Nanobody edits against an alphaproteobacterial acylphosphatase

The target is acylphosphatase from Alphaproteobacteria: MKARHLLISGRVQGVGYRDWLVRTAGAEGLAGWVRNRADGRVEALLAGPEPAVAAVLLACRRGPPAARVSNIEESFAEAPTEPGFHRLPTV

The starting nanobody, numbered sequentially along its chain: EVQLQASGGGFVQPGGSLRLSCAASGYTSSIYAIGWFRQAPGKEREFVSAIALGRLPYTYYADSVKGRFTISRDNSKNTVYLQMNSLRAEDTATYYCAPFDVSSSTLRPADYDYWGQGTQVTVSS

In silico complex, binder last:
């Protein structure tokens, strides 16, 4: 199972992004997590079958209605050790 | 191998509407999204909109078309549509559809050797 690590930039904090991603990734059956970073970005790890990861990655470019995503940096990463998709504390 | 053919272009007045179609043949499991792109003479090809082909039809739009264009799909016909409303002169371009690379940070099409002729949209009074 390949995992994707994302750093999402733009107007992405304070707009419901994390809760939206928990619902969206959960609906697609992905494992991983999402958190805010102190530098204003949203950070996420997406793990699951390629079609589902691709769908959620496309959704992340839009985000929730109030978001304005300007960039997503992505890289491959180790799969998460915990099942499910959840919020992590801000770092 | 997948082949995507765009059609439905034409002449319209500003404020008018057109619906483009992107018909797919030879779908493979490796294509997860389709994007619309456009190119005006002397300009670079630019992203317009994309739609996921999986379980739910997630969509994304360039800011310049958001609220005016709607991307959709009909899985029974292997076809993606672009409904273009409130057209403006700056929407004049050749429109293309291609597999969309969801991983690209620059909203690029997937590696795709067949772009076809596209379909011309001309918005003029």
């Amino acid at each position: 199972m390949k995992a994707r690590h994302l750093l999402i930039s733009g107007r992405v904090q304070g707009v419901g992004y994390r809760d939206w991603l928990v619902r969206t990734a959960g609906a697609e059956g992905l494992a991983g997590w999402v958190r805010n970073r102190a530098d204003g970005r949203v950070e996420a790890l997406l793990a699951g079958p390629e079609p589902a990861v691709a769908a959620v990655l496309l959704a992340c470019r839009r985000g929730p209605p109030a978001a304005r995503v300007s960039n997503i940096e992505e890289s491959f990463a180790e799969a998460p050790t915990e099942p499910g998709f959840h919020r992590l504390p801000t770092v | 191998e997948v082949q995507l053919q765009a059609s439905g272009g034409g002449f319209v007045q500003p404020g008018g509407s057109l619906r483009l179609s992107c018909a797919a043949s030879g779908y493979t499991s490796s294509i997860y999204a389709i994007g619309w792109f456009r190119q005006a003479p002397g300009k670079e090809r630019e992203f317009v909109s994309a739609i996921a082909l999986g379980r739910l039809p997630y969509t994304y739009y360039a800011d310049s078309v958001k609220g005016r264009f709607t991307i959709s799909r009909d899985n029974s016909k292997n076809t993606v549509y672009l409904q273009m409303n409130s057209l403006r002169a700056e929407d004049t371009a050749t429109y293309y559809c291609a597999p969309f690379d969801v991983s690209s940070s620059t909203l690029r099409p997937a590696d795709y050797d067949y772009w076809g002729q596209g379909t011309q949209v001309t918005v003029s009074s």

All structures and outcomes here are computed predictions, and none has been measured in an experiment.

The first mutant changes the binder's tyrosine 32 to aspartate and isoleucine 51 to tryptophan. In CDR1, Tyr32 hydrogen-bonds to target Glu50 and rests against Glu50, Pro51 and Ala54, while Ile51 in CDR2 grazes target Leu58. The pair is predicted to be severely damaging. No reliable binding pose emerges. Aspartate may repel Glu50, or tryptophan may be too bulky for its place.

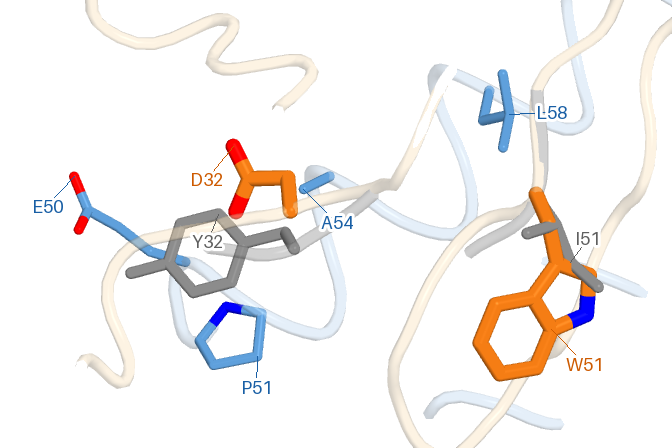
Tyrosine 32 to aspartate and isoleucine 51 to tryptophan, overlaid on the earlier pose near target Glu50, Pro51, Ala54 and Leu58, with old side chains gray, new ones orange and the target blue. Here and below, any dashes link polar atoms that lie close in one sampled model; the discussion ignores those that don't recur across predictions.

Next come two CDR2 edits, alanine 50 to aspartate and tyrosine 58 to valine. Ala50 lightly touches target Leu58, and Tyr58 covers target Thr24, Glu28, Ala55 and Ala59, hydrogen-bonding to Glu28. This mutant is predicted to diminish binding sharply. It has no dependable pose, and either a charge beside leucine or the smaller side chain could be responsible.

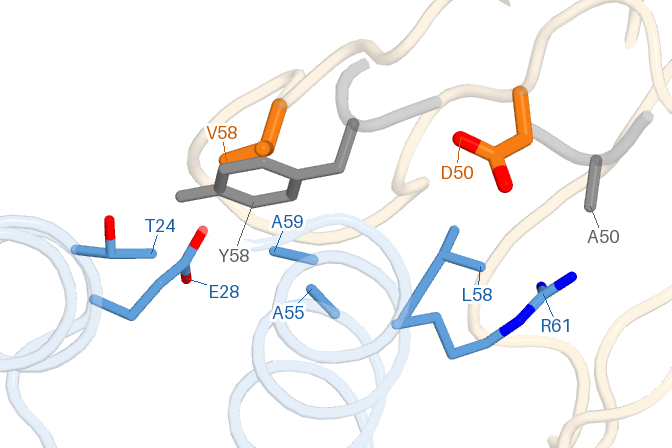
Alanine 50 to aspartate and tyrosine 58 to valine near target Glu28, Ala55 and Leu58.

Leucine 56 to isoleucine is paired with aspartate 111 to glycine. Leu56 in CDR2 brushes target Glu28, and Asp111 in CDR3 has no lasting contact. The mutant is superior by the score and becomes the baseline. Ile56 sits more firmly against Glu28, and binder Ser103 now meets target Glu74. Gly111 stays out of contact but may alter the loop's flexibility, so neither edit can take sole credit.

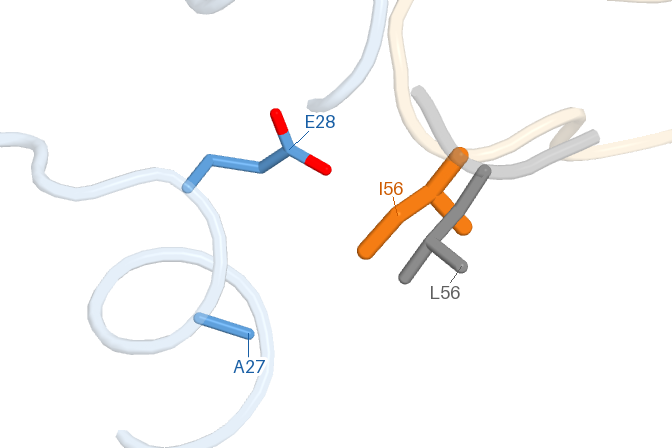
Leucine 56 to isoleucine beside target Ala27 and Glu28.

Serine 103 to tyrosine replaces a small CDR3 residue lying against target Glu74. The edit is predicted to boost binding and is carried forward. Tyr103 spans target Arg4, Glu50, Leu57 and Glu74 and hydrogen-bonds to Glu50. Binder Tyr32 gives up its own bond to Glu50, and Val102 leaves target Leu57. The ring probably fills space between the target's helix and strands that serine leaves open.

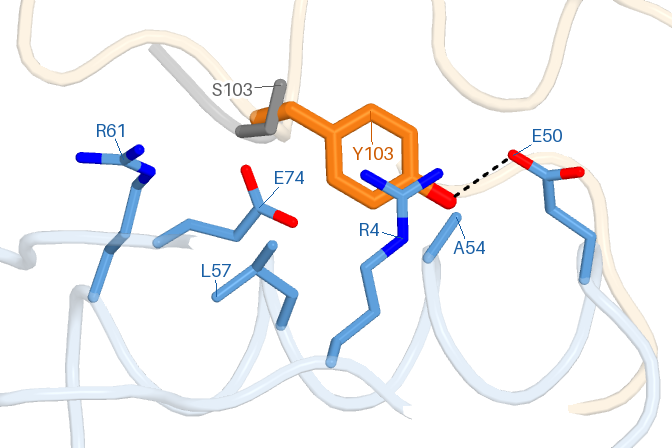
Serine 103 to tyrosine among target Arg4, Glu50, Leu57 and Glu74.

Tyrosine 58 to leucine alters the residue that covers target Thr24, Glu28, Ala55 and Ala59. The mutant is inferior by the score. The new leucine contacts target Ala55, Val56 and Ala59 but lacks the hydrogen bond to Glu28, and binder Arg55 loses its salt bridge to that glutamate. These polar losses may outweigh the extra packing that appears nearby.

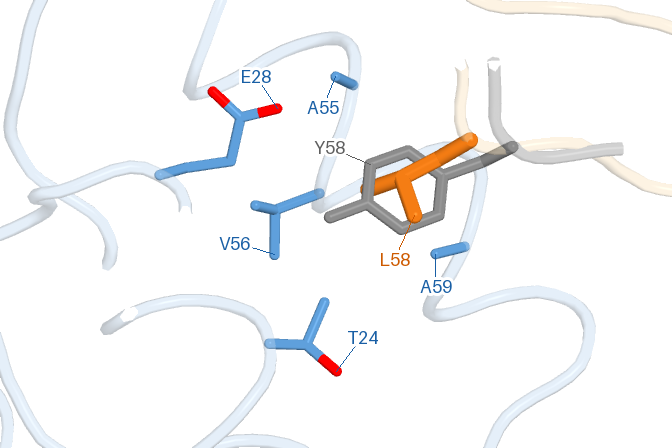
Tyrosine 58 to leucine near target Glu28, Ala55, Val56 and Ala59.

Another mutant combines isoleucine 51 to leucine with phenylalanine 100 to leucine. Ile51 skims target Leu58, and Phe100 in CDR3 presses against it. Together the edits are predicted to diminish binding. Both leucines only graze that target residue. The weaker packing at position 100 is a plausible cause, though it is not isolated.

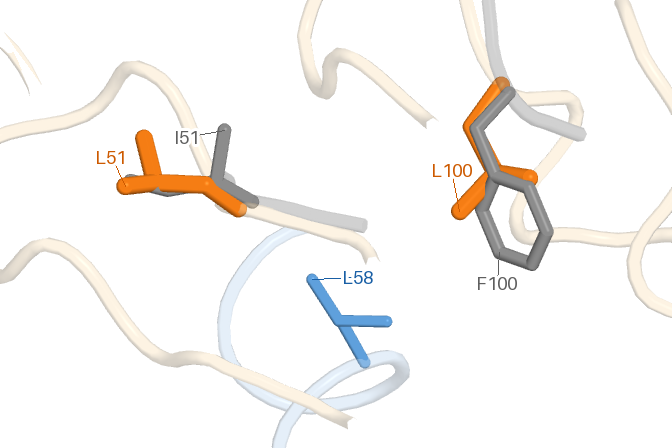
Isoleucine 51 to leucine and phenylalanine 100 to leucine around target Leu58.

Tyrosine 103 to arginine comes with serine 104 to proline. Tyr103 spans target Arg4, Glu50, Leu57 and Glu74, and the backbone of Ser104 hydrogen-bonds to target Arg61. The combination is predicted to be damaging. Arg103 takes over the backbone bond, while Pro104 lies against target Leu57, Ile72 and Glu74. The loop appears to shift, and proline may be an incomplete substitute for the ring.

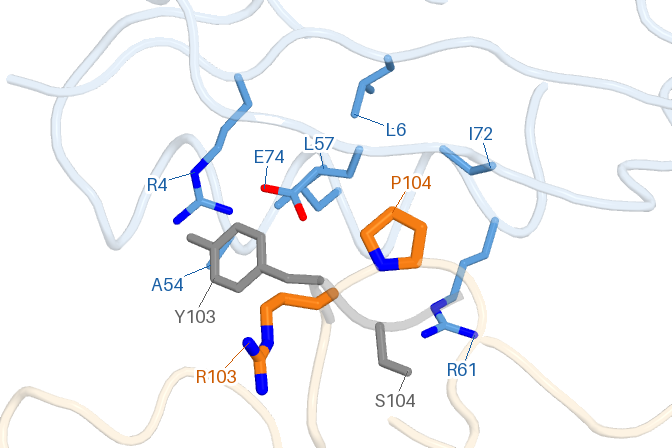
Tyrosine 103 to arginine and serine 104 to proline near target Leu57, Arg61, Ile72 and Glu74.

Isoleucine 51 to glutamate and valine 102 to threonine are tried together. Ile51 has slight contact with target Leu58, and Val102 rests on target Ala54. This mutant is far inferior by the score. Both contacts persist, though binder Tyr103 loses its bond to target Glu50. That hardly explains so large a drop, and polar groups in hydrophobic surroundings may contribute.

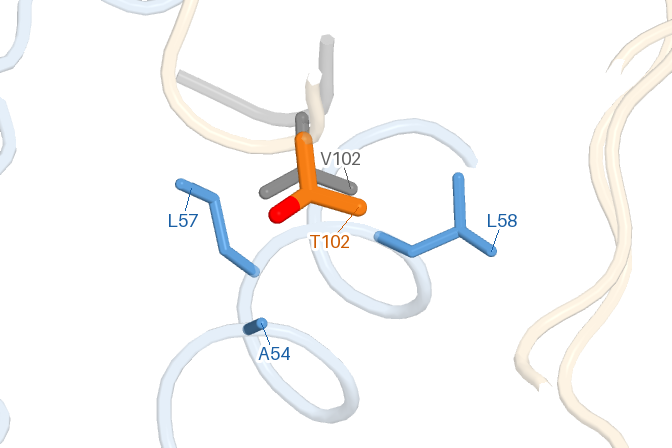
Valine 102 to threonine near target Ala54, Leu57 and Leu58.

Phenylalanine 100 to leucine returns, now with tyrosine 103 to leucine. The first ring lies on target Leu58, and the second reaches target Arg4, Glu50, Leu57 and Glu74. The pair is predicted to diminish binding. Leu100 makes only glancing contact, and Leu103 meets just Arg4 and Ala54. Hydrophobicity without a ring's breadth seems insufficient at one or both sites.

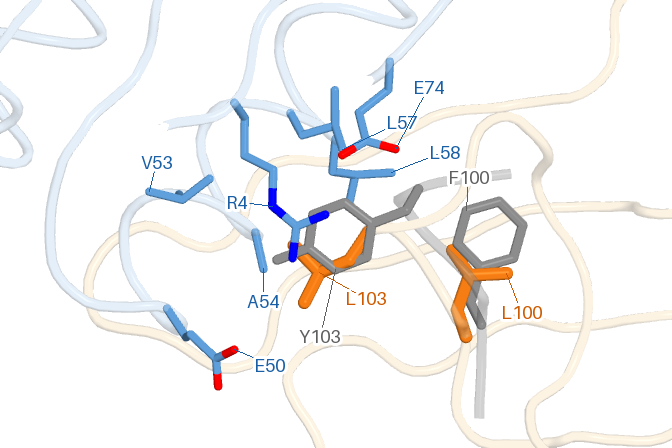
Phenylalanine 100 to leucine and tyrosine 103 to leucine near target Arg4, Ala54 and Leu58.

Serine 29 to aspartate accompanies phenylalanine 100 to glutamate. Ser29 in CDR1 makes no consistent contact, whereas Phe100 leans on target Leu58. The mutant is predicted to be strongly damaging. Neither acid engages the target, and binder Tyr103 stops packing against target Glu50. A carboxylate is probably a poor partner for the leucine, although Asp29 may share the blame.

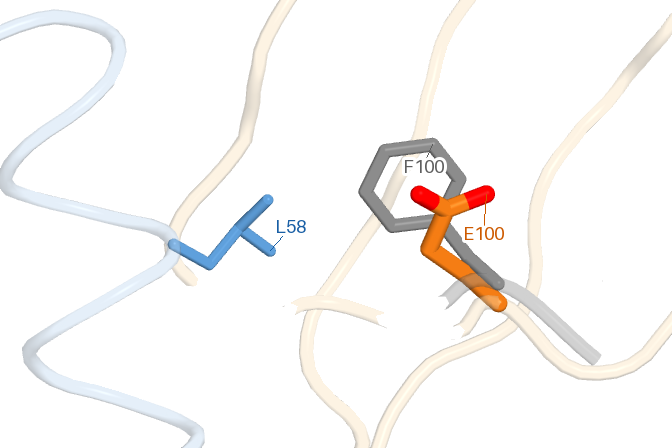
Phenylalanine 100 to glutamate beside target Leu58.

Two CDR3 edits follow, valine 102 to leucine and leucine 107 to tyrosine. Val102 contacts target Ala54, and Leu107 contacts target Arg61. The result is much inferior by the score. Leu102 moves onto target Leu58, while Tyr107 stays against Arg61. The larger side chains may crowd the loop, but the contacts give no clear explanation.

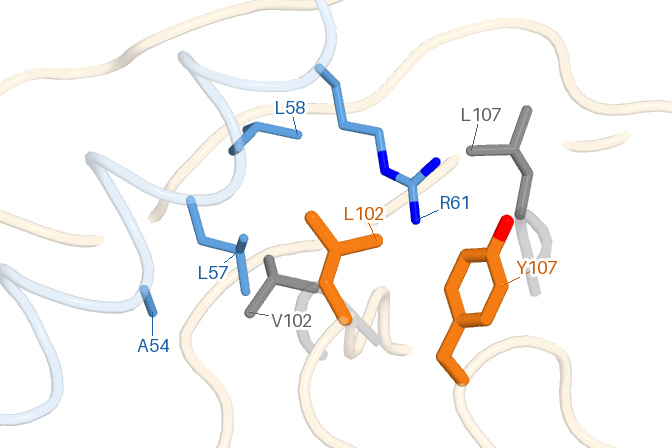
Valine 102 to leucine and leucine 107 to tyrosine near target Ala54, Leu58 and Arg61.

Tyrosine 103 to tryptophan is combined with threonine 106 to serine. Tyr103 bridges target Arg4, Glu50, Leu57 and Glu74, and Thr106 has no stable contact. The pair is predicted to be advantageous and becomes the baseline. Trp103 covers target Arg4, Glu50, Val53, Ala54 and Leu57. Binder Tyr32 regains its bond to Glu50, and Ser105 hydrogen-bonds to target Arg61 and Asn71. The broader ring probably suits this partly hydrophobic patch, though Ser106 could help the loop settle without touching the target.

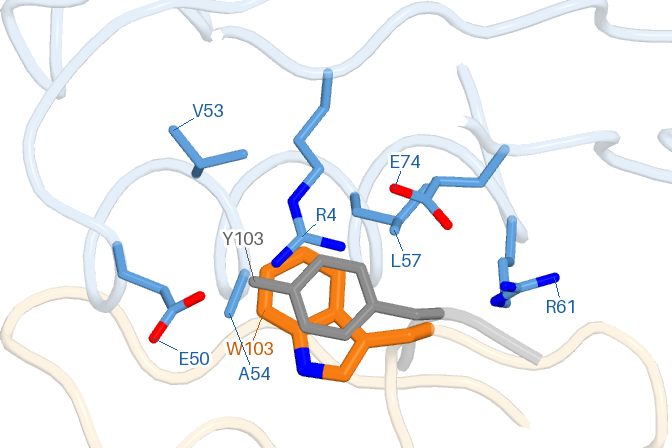
Tyrosine 103 to tryptophan among target Arg4, Glu50, Val53, Ala54 and Leu57.

Tyrosine 32 to leucine and tyrosine 58 to alanine remove the hydroxyls that bond to target Glu50 and Glu28, respectively. The edits are predicted to be tolerated, with about the same result, and the baseline stays. Leu32 keeps the packing on target Glu50, Pro51 and Ala54, while Ala58 retains only Ala59. Binder Phe100 leaves target Leu58 as Tyr60 moves onto it, and Trp103 adds target Glu74. These shifts may compensate, and neither replaced tyrosine appears indispensable here.

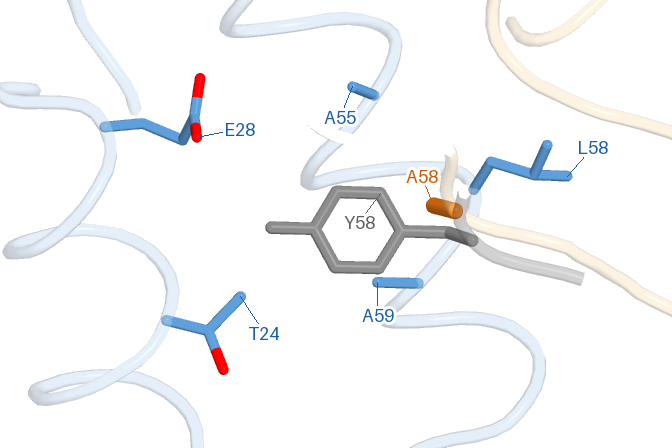
Tyrosine 58 to alanine near target Thr24, Glu28 and Ala59.

Tyrosine 58 to isoleucine is paired with tryptophan 103 to serine. Tyr58 covers the target around Glu28 and Ala55, and Trp103 covers the patch from Arg4 to Leu57. The mutant is predicted to diminish binding greatly. Ile58 meets target Ala55, Leu58 and Ala59, but Ser103 only skims the surface, and binder Tyr32 and Ser105 lose hydrogen bonds. Losing tryptophan is the likelier cause, though isoleucine may add to it.

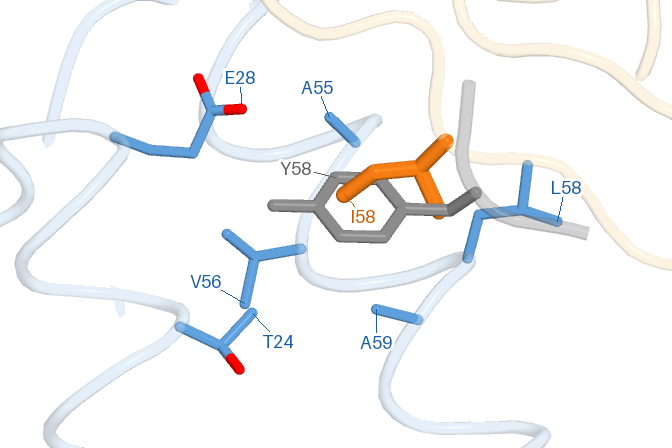
Tyrosine 58 to isoleucine near target Ala55, Leu58 and Ala59.

Tyrosine 32 to arginine and tyrosine 58 to valine again replace the partners of target Glu50 and Glu28. This pair is predicted to be severely damaging. No trustworthy pose is found. Since leucine and alanine are tolerated at these positions, the trouble may lie in arginine's charge and length or valine's branching close to the backbone.

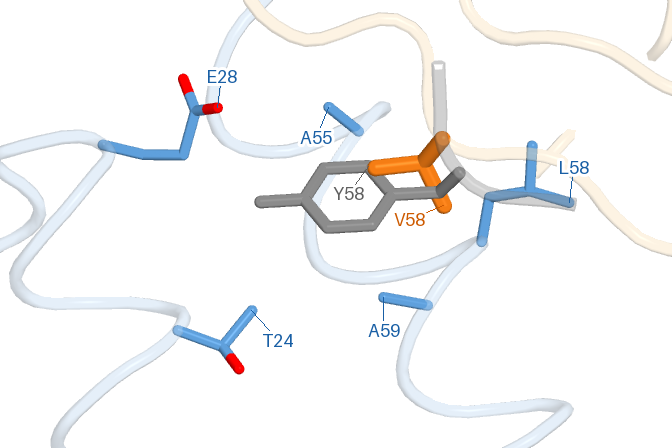
Tyrosine 58 to valine near target Thr24, Glu28, Ala55 and Ala59.

Tryptophan 103 to glutamate comes with serine 104 to glutamate. Trp103 lies across target Arg4, Glu50, Val53, Ala54 and Leu57, and Ser104 bonds through its backbone to Arg61. The mutant is far inferior by the score. Glu103 just reaches target Arg4 and Phe76, Glu104 grazes Glu74, and the loop loses hydrogen bonds to Arg61 and Asn71. Lost packing and repulsion from the target's glutamates probably both contribute.

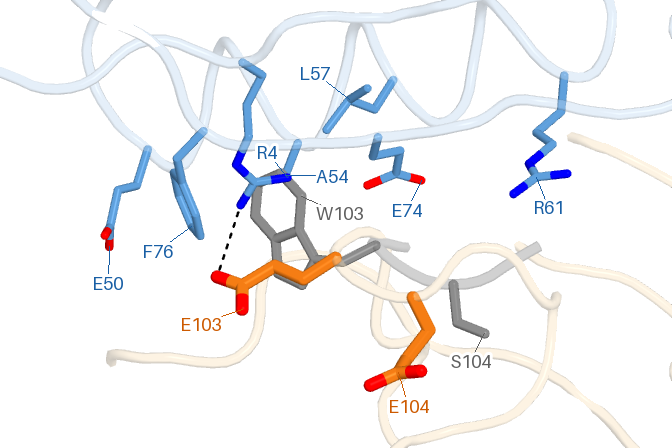
Tryptophan 103 to glutamate and serine 104 to glutamate near target Arg4, Glu50, Glu74 and Phe76.

Isoleucine 56 to glutamate changes a residue that by now only brushes target Glu28. The edit is predicted to be neutral, and the baseline is kept. Glu56 has the same faint contact, although binder Arg55 loses its bond to the backbone of target Ala27. This position is probably exposed enough to accommodate a charge.

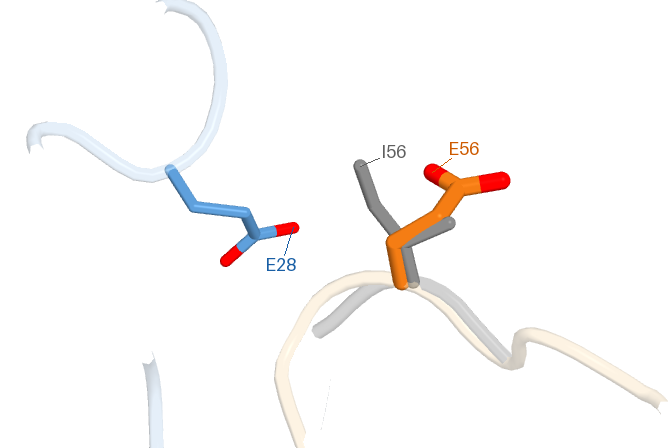
Isoleucine 56 to glutamate beside target Glu28.

The best design carries leucine 56 to isoleucine, serine 103 to tryptophan, threonine 106 to serine and aspartate 111 to glycine. It has a confidently modelled interface and is far superior to the start by the score. Its sequence is: EVQLQASGGGFVQPGGSLRLSCAASGYTSSIYAIGWFRQAPGKEREFVSAIALGRIPYTYYADSVKGRFTISRDNSKNTVYLQMNSLRAEDTATYYCAPFDVWSSSLRPAGYDYWGQGTQVTVSS

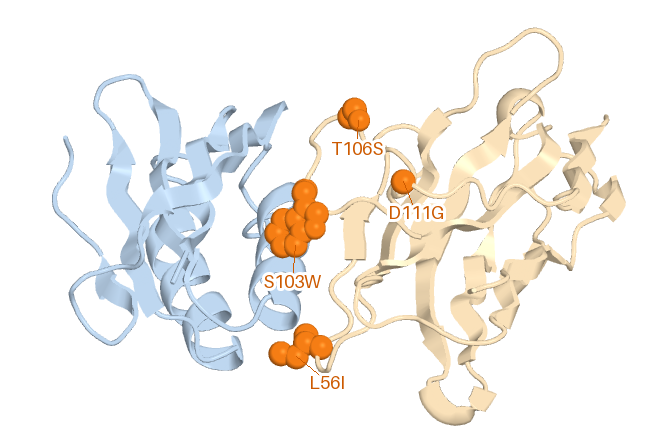
The final complex, with the target pale blue, the binder pale orange and the changed side chains as orange spheres.

Against this target, the predictions favor a large aromatic residue at binder position 103, with tryptophan covering target Arg4, Glu50, Val53, Ala54 and Leu57 in the best design. They also favor keeping Phe100 against target Leu58, the compact Val102 against Ala54, and serines at 104 and 105 for hydrogen bonds around Arg61, Asn71 and Ile72.

Binder Tyr32 and Tyr58 suit the helical surface by combining packing with bonds to target Glu50 and Glu28, although the leucine and alanine pair does about as well. Binder Arg55, Tyr60 and Asp63 contact target Ala27, Arg61 and Arg62, and Arg68, respectively, but remain untested. Position 56 is permissive.

The predictions argue against acids at binder positions 32, 50, 51, 100, 103 and 104, against non-aromatic residues at 100 and 103, against valine, isoleucine or leucine at 58, and against enlarging 102 and 107 together. Most of these warnings come from paired edits, so the share of each position is uncertain.